A lone tryptophan, set on a strand amid hydrophobic side chains and neighbouring loops, was the most distinctive residue of the site studied on bacterial ribonuclease HII. The binder was a helical miniprotein of 66 residues.

The target sequence was: MFLVAGVDEAGRGPLAGPLITAAVILRKPIFGLTDSKKLTPKRREQFSLQIKQEALYYAYGRAEVEEIDLLNIHHATLLAMKRAIEALPVTPHKVLIDGIHIPKVTMACWGVTHGDLLVNVISAASILAKVARDEEMASLDVLYPGYGFRHHKGYATSVHKEAIARLGICAIHRKSFTINI

The starting binder sequence was: DREERLNYFHNIAQLVEYLREHKDDEGSENYKSAKKLLKEFMKELTPEERKLAKKYIKEYMKKRRR

Every structure, gain and loss described here was computed rather than measured. Each candidate was made from, and compared with, the working design, meaning the best found up to that point.

The first candidate, N30K with S33K, seemed to hurt predicted binding. On the binder's second helix, N30 had rested against target H114, while S33 grazed target T113, H114 and L118. Long, charged lysines may have suited this loop poorly, but the candidate could not be placed reliably, and the starting design was retained.

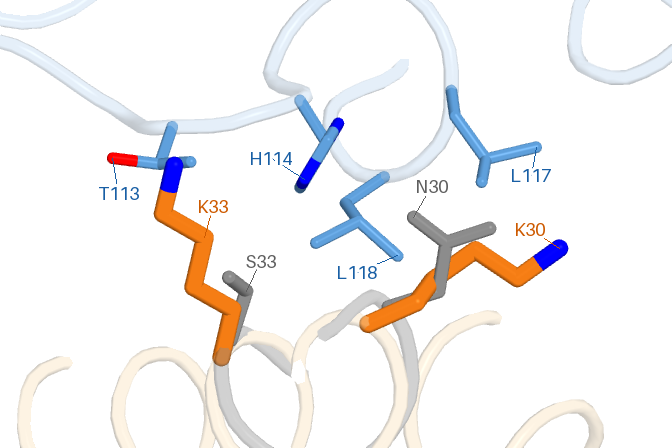
N30K and S33K are overlaid on the earlier pose near target T113, H114, L117 and L118, with old side chains gray, new ones orange and target residues blue. In every panel, a dashed line is a polar contact in that particular model; the discussion ignores those that don't recur across predictions.

With L37D and E44W applied, modelled binding was greatly reduced. Binder L37 had packed against target V112, and binder E44 had formed a salt bridge with target K94. No dependable arrangement emerged, although burying a carboxylate beside valine and removing a charge pair were both plausible costs.

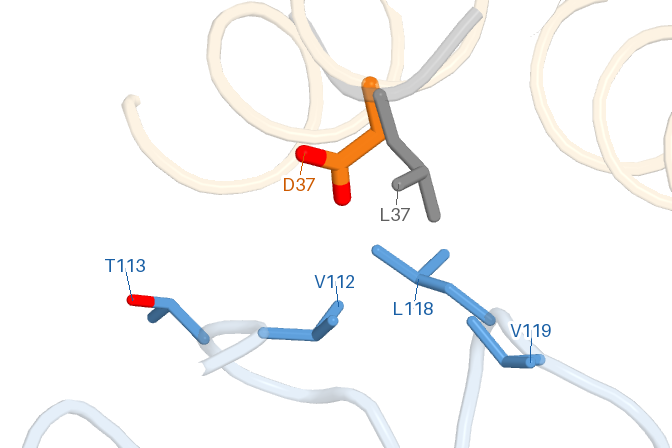
L37D is overlaid on the earlier pose beside target V112, T113, L118 and V119.

For Y8F with Q14I, expected binding was lower. Both first-helix residues had made only glancing contact, Y8 with target F2, V4 and K94, and Q14 with target T34 and N120. Each mutation removed a polar group, but with the new complex uncertain, these light contacts did not explain the decline.

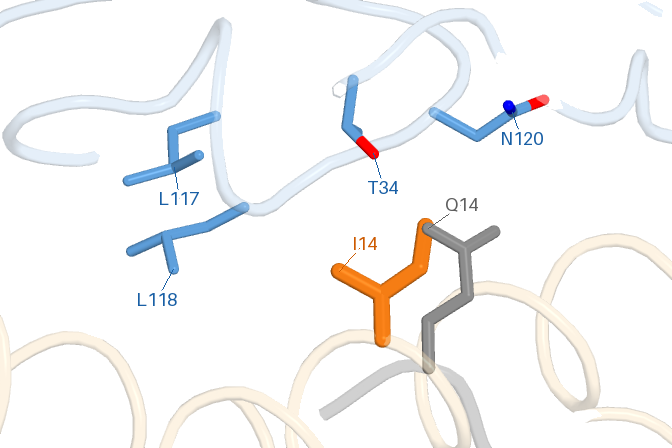
Q14I is shown with target T34, L117, L118 and N120.

According to the model, E29F, S33Q and E44I together likely diminished binding a great deal. Binder E29 and S33 had only skirted the loop around target H114, whereas E44 had paired with target K94. Isoleucine could not preserve that salt bridge, which offered one possible cause in the absence of a trustworthy structure.

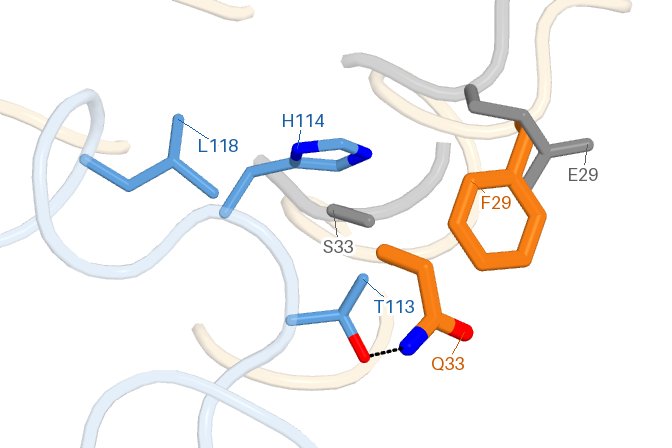
S33Q and E29F appear beside target T113, H114 and L118.

The net prediction for E4V with H10M was poorer binding. Binder V4 lay against target M1, F2 and L3 but gave up the glutamate's hydrogen bonds to the target backbone. Binder M10 kept target P29 while losing F31 and N120. Elsewhere, binder E44 gained packing against target K94, but binder N7 lost its bond to target R27 and binder L15 left target L118. The added packing apparently failed to repay these losses.

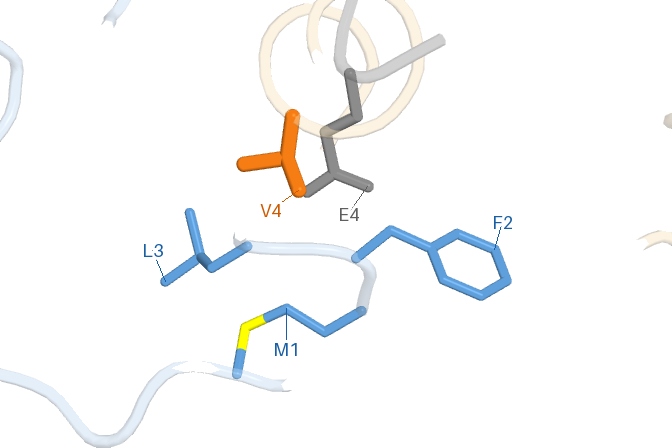
E4V is shown against target M1, F2 and L3.

The combination of N7S, Y8K and Y18H appeared to weaken computed binding. Binder N7 had hydrogen-bonded to the backbone of target L26 and R27 and touched P29, while both tyrosines met the target only lightly. The candidate's position remained unresolved, so the loss could not be assigned to any one mutation.

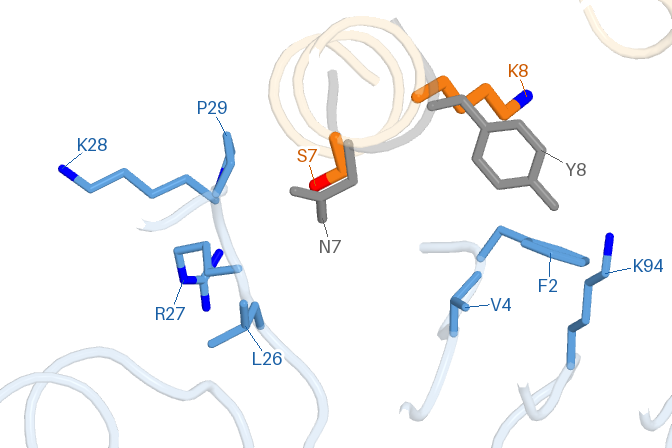
N7S and Y8K are shown among target F2, V4, L26, R27, P29 and K94.

Once R5Y and E40K were introduced, predicted binding was enhanced, and this candidate became the working design. Binder R5 had lacked a stable partner, whereas Y5 settled against target F2. Binder K40 lay along the tryptophan, target W110, as the glutamate had. The new aromatic pairing may have outweighed the loss of hydrogen bonds from binder E4 to target M1 and from binder N7 to target R27, though neither mutation was tested alone.

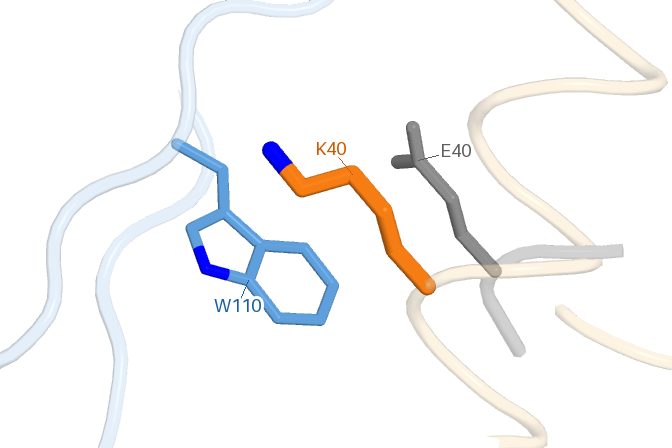
E40K is shown beside target W110.

For Y5L, Y8D and N11L, computed binding was far lower, and no credible placement was found. The binder's tyrosines had covered target F2, with Y8 also reaching V4, and binder N11 had bonded to the backbone of target N120. The mutations probably stripped aromatic cover from a hydrophobic patch, put a charge beside it and left a backbone group without its partner.

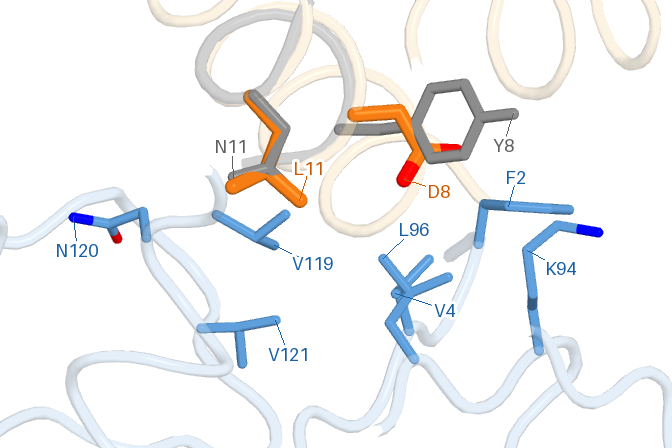
Y8D and N11L are overlaid on the earlier pose near target F2, V4, K94, L96 and N120.

The calculations suggested that Q14R with L15I diminished binding. Binder R14 replaced the glutamine's faint contacts with a hydrogen bond to the backbone of target L117, against which binder Y18 now also packed. However, binder I15 merely brushed target L118, where leucine had fitted closely, and binder S33 lost its bond to target T113. Isoleucine, which branches nearer the backbone, may have had a less suitable shape.

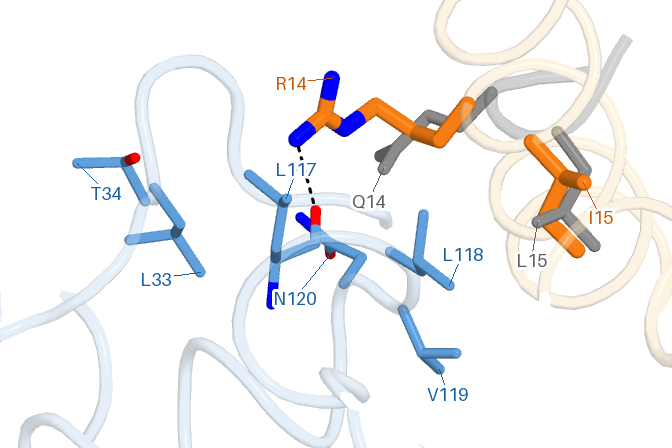
Q14R and L15I appear with target T34, L117, L118, V119 and N120.

On balance, S33L with F41V gave much poorer predicted binding. Binder S33 had hydrogen-bonded to the backbone of target T113, and binder F41 had spanned target L96 and W110. Valine was perhaps too small to cover that strand surface, but the complex was poorly defined and the two effects could not be separated.

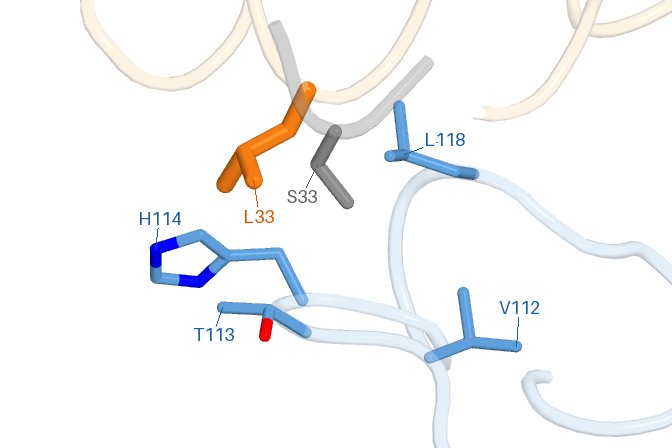
S33L is shown near target V112, T113, H114 and L118.

Y5F with E29K seemed to impair modelled binding. Binder F5 still met target F2, and binder K29 lost only the glutamate's marginal contact with target H114. The contacts therefore offered little explanation, although the missing hydroxyl or the reversed charge could have mattered.

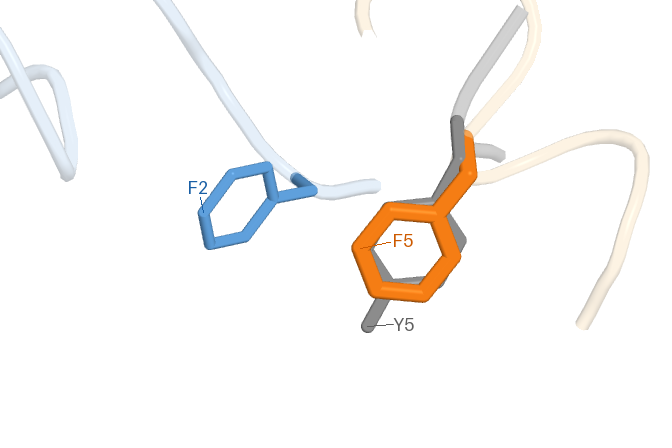
Y5F is shown against target F2.

With L15F and Y18M in place, expected binding fell sharply. Binder L15 and Y18 had both leaned on target L118. A bulkier ring at one position and a flexible chain at the other may have spoiled their shared fit, though no reliable structure was available to show it.

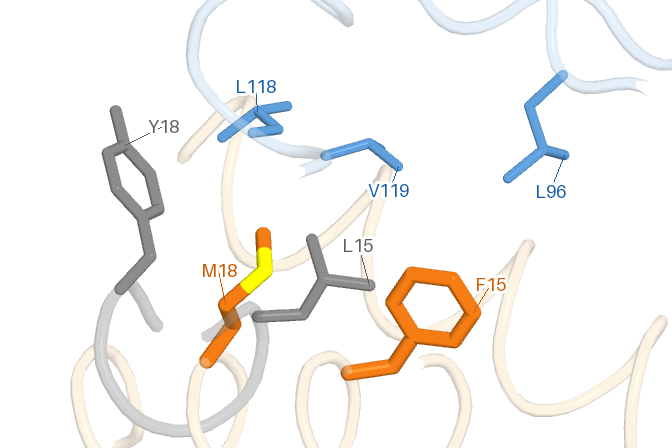
Y18M and L15F appear beside target L96, L118 and V119.

For H10V with F41T, predicted binding was lower. Binder V10 held target P29 but no longer reached N120, and binder T41 held target W110 but not L96. Both smaller side chains thus covered less of the site, which a new contact between binder N30 and target L117 apparently did not offset.

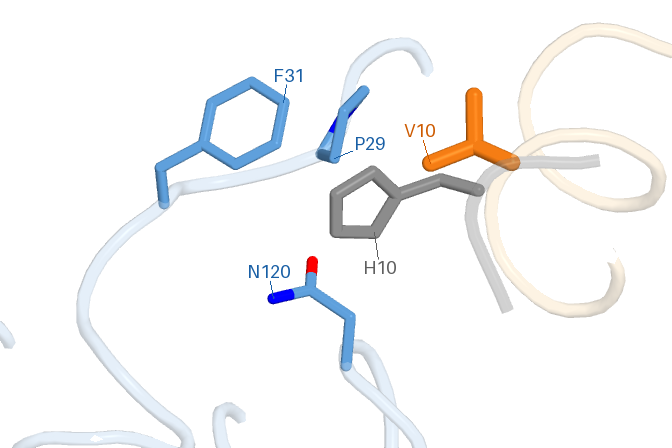
H10V is shown with target P29, F31 and N120.

By the model's account, H10Y with Q14M likely enhanced binding, and both were carried forward. Binder Y10 lay across target K28 and P29, where histidine had met P29 and N120. Binder M14 packed against target P29, F31 and N120, whereas glutamine had hardly engaged the surface. Together the less polar side chains seemed to cover these loops more fully. Binder E4 also gained a backbone-to-backbone hydrogen bond with target F2, and binder Y8 reached target K94.

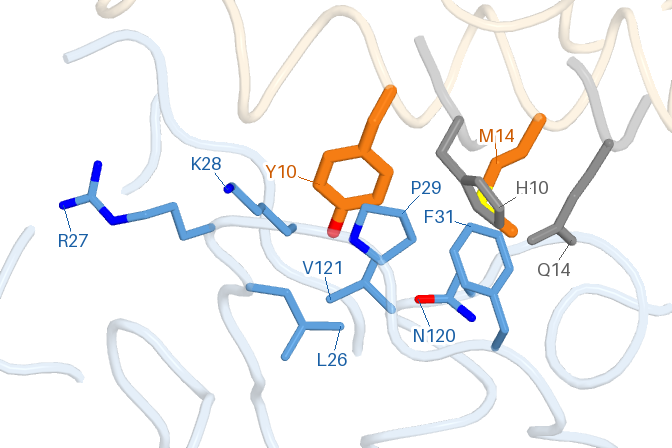
H10Y and Q14M are shown among target K28, P29, F31 and N120.

The overall estimate for N7Q with R64A was much poorer binding. Binder N7 had by now been bonded to the backbone of target V4 and L26; the longer glutamine bonded to and packed against L26 but lost V4. On the binder's third helix, alanine gave up the contact that R64 had made with target F31. Either loss could have contributed.

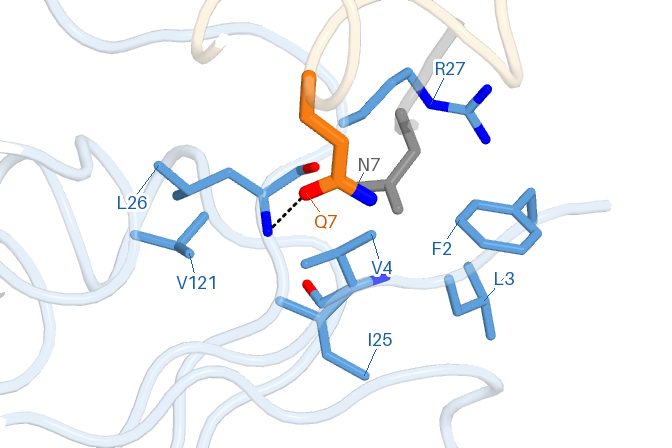
N7Q appears beside target F2, V4, L26 and R27.

N7P with Y56F seemed to help computed binding, and the pair entered the working design. Binder P7 exchanged the asparagine's hydrogen bonds for packing against target M1 and R27, suggesting that a compact nonpolar ring could serve here, near the start of the helix. Binder position 56 had no lasting target contact before or after, although an indirect contribution could not be excluded.

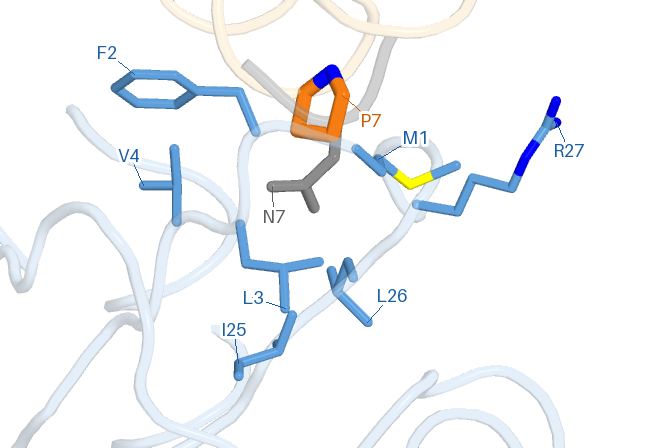
N7P is shown among target M1, F2, V4, L26 and R27.

With N11Q, N30L and S33L applied, predicted binding was enhanced, and all three were kept. Binder N11 had come to make only faint contacts, whereas the longer Q11 bonded to the backbone of target N120 and V121 and packed against V121. Binder L30 retained target H114 and traded L117 for L118, while binder L33 stayed against target T113 without the serine's hydrogen bond. Binder Y8 also gained packing against target V4. The success of a candidate containing S33L hinted that F41V had been the liability in their earlier pairing.

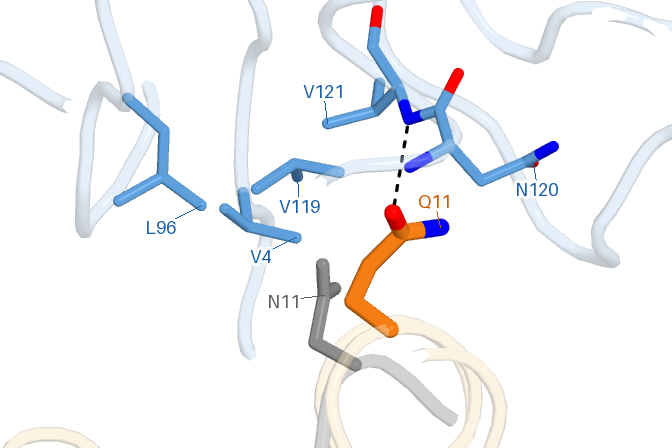
N11Q is shown with target V4, L96, V119, N120 and V121.

For E4K with F41Y, modelled binding was far lower. Binder K4 preserved the contacts with target M1 and F2, and binder Y41 still spanned target L96 and W110, although binder P7 parted from target R27. So small a change did not explain the drop; a hydroxyl on a hydrophobic surface and an unfavourable charge reversal were both possibilities.

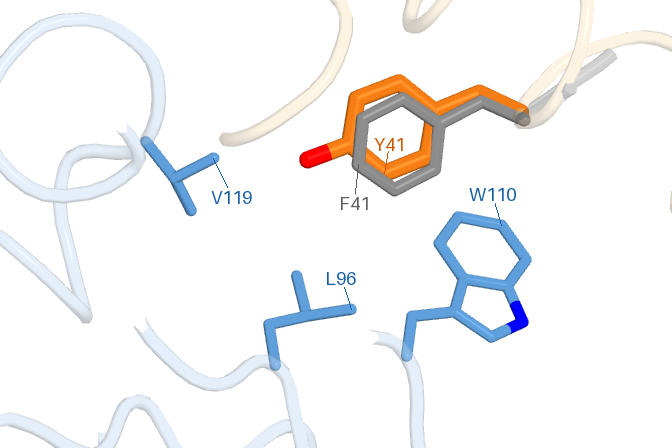
F41Y appears against target L96, W110 and V119.

The best design overall therefore carried R5Y, N7P, H10Y, N11Q, Q14M, N30L, S33L, E40K and Y56F. It was predicted to bind far better than the starting design, with a confidently modelled interface.

Its sequence was: DREEYLPYFYQIAMLVEYLREHKDDEGSELYKLAKKLLKKFMKELTPEERKLAKKFIKEYMKKRRR

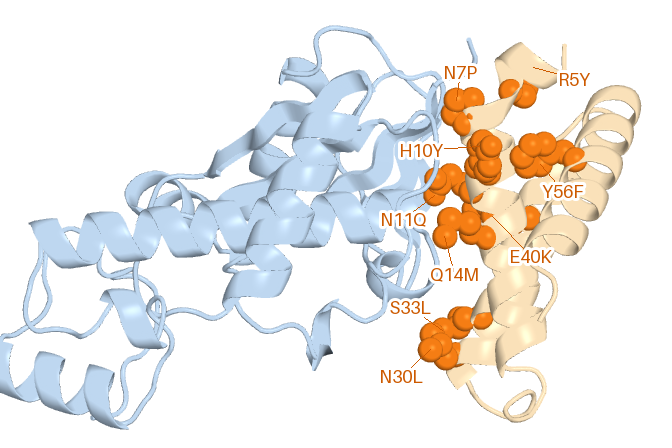
The whole final complex is shown with the target pale blue, the binder pale orange and the side chains that differ from the start as orange spheres.

Taken together, the predictions favoured broad nonpolar coverage, supported by hydrogen bonds to the target backbone. On the binder's first helix, this meant tyrosines at 5 and 8 over target F2, proline at 7 against target M1 and R27, tyrosine at 10 and methionine at 14 around target P29, and a glutamine at 11 long enough to reach the backbone of target N120 and V121. Binder Y18, L30 and A34 surrounded target L118, binder L33 met target T113, and binder R64 joined M14 at target F31. Target W110 was enclosed by the binder's hydrophobic L37 and F41 and the long side chains of K40 and E44.

Because mutations always came in groups, the cautions were inferences. The predictions disfavoured aspartate at binder positions 8 and 37, smaller or more polar replacements for F41, reshaping L15, shortening R64, and giving up the glutamates at 4 and 44. They tolerated the loss of a hydrogen bond best where a well-fitting nonpolar side chain took its place and the surrounding coverage was preserved.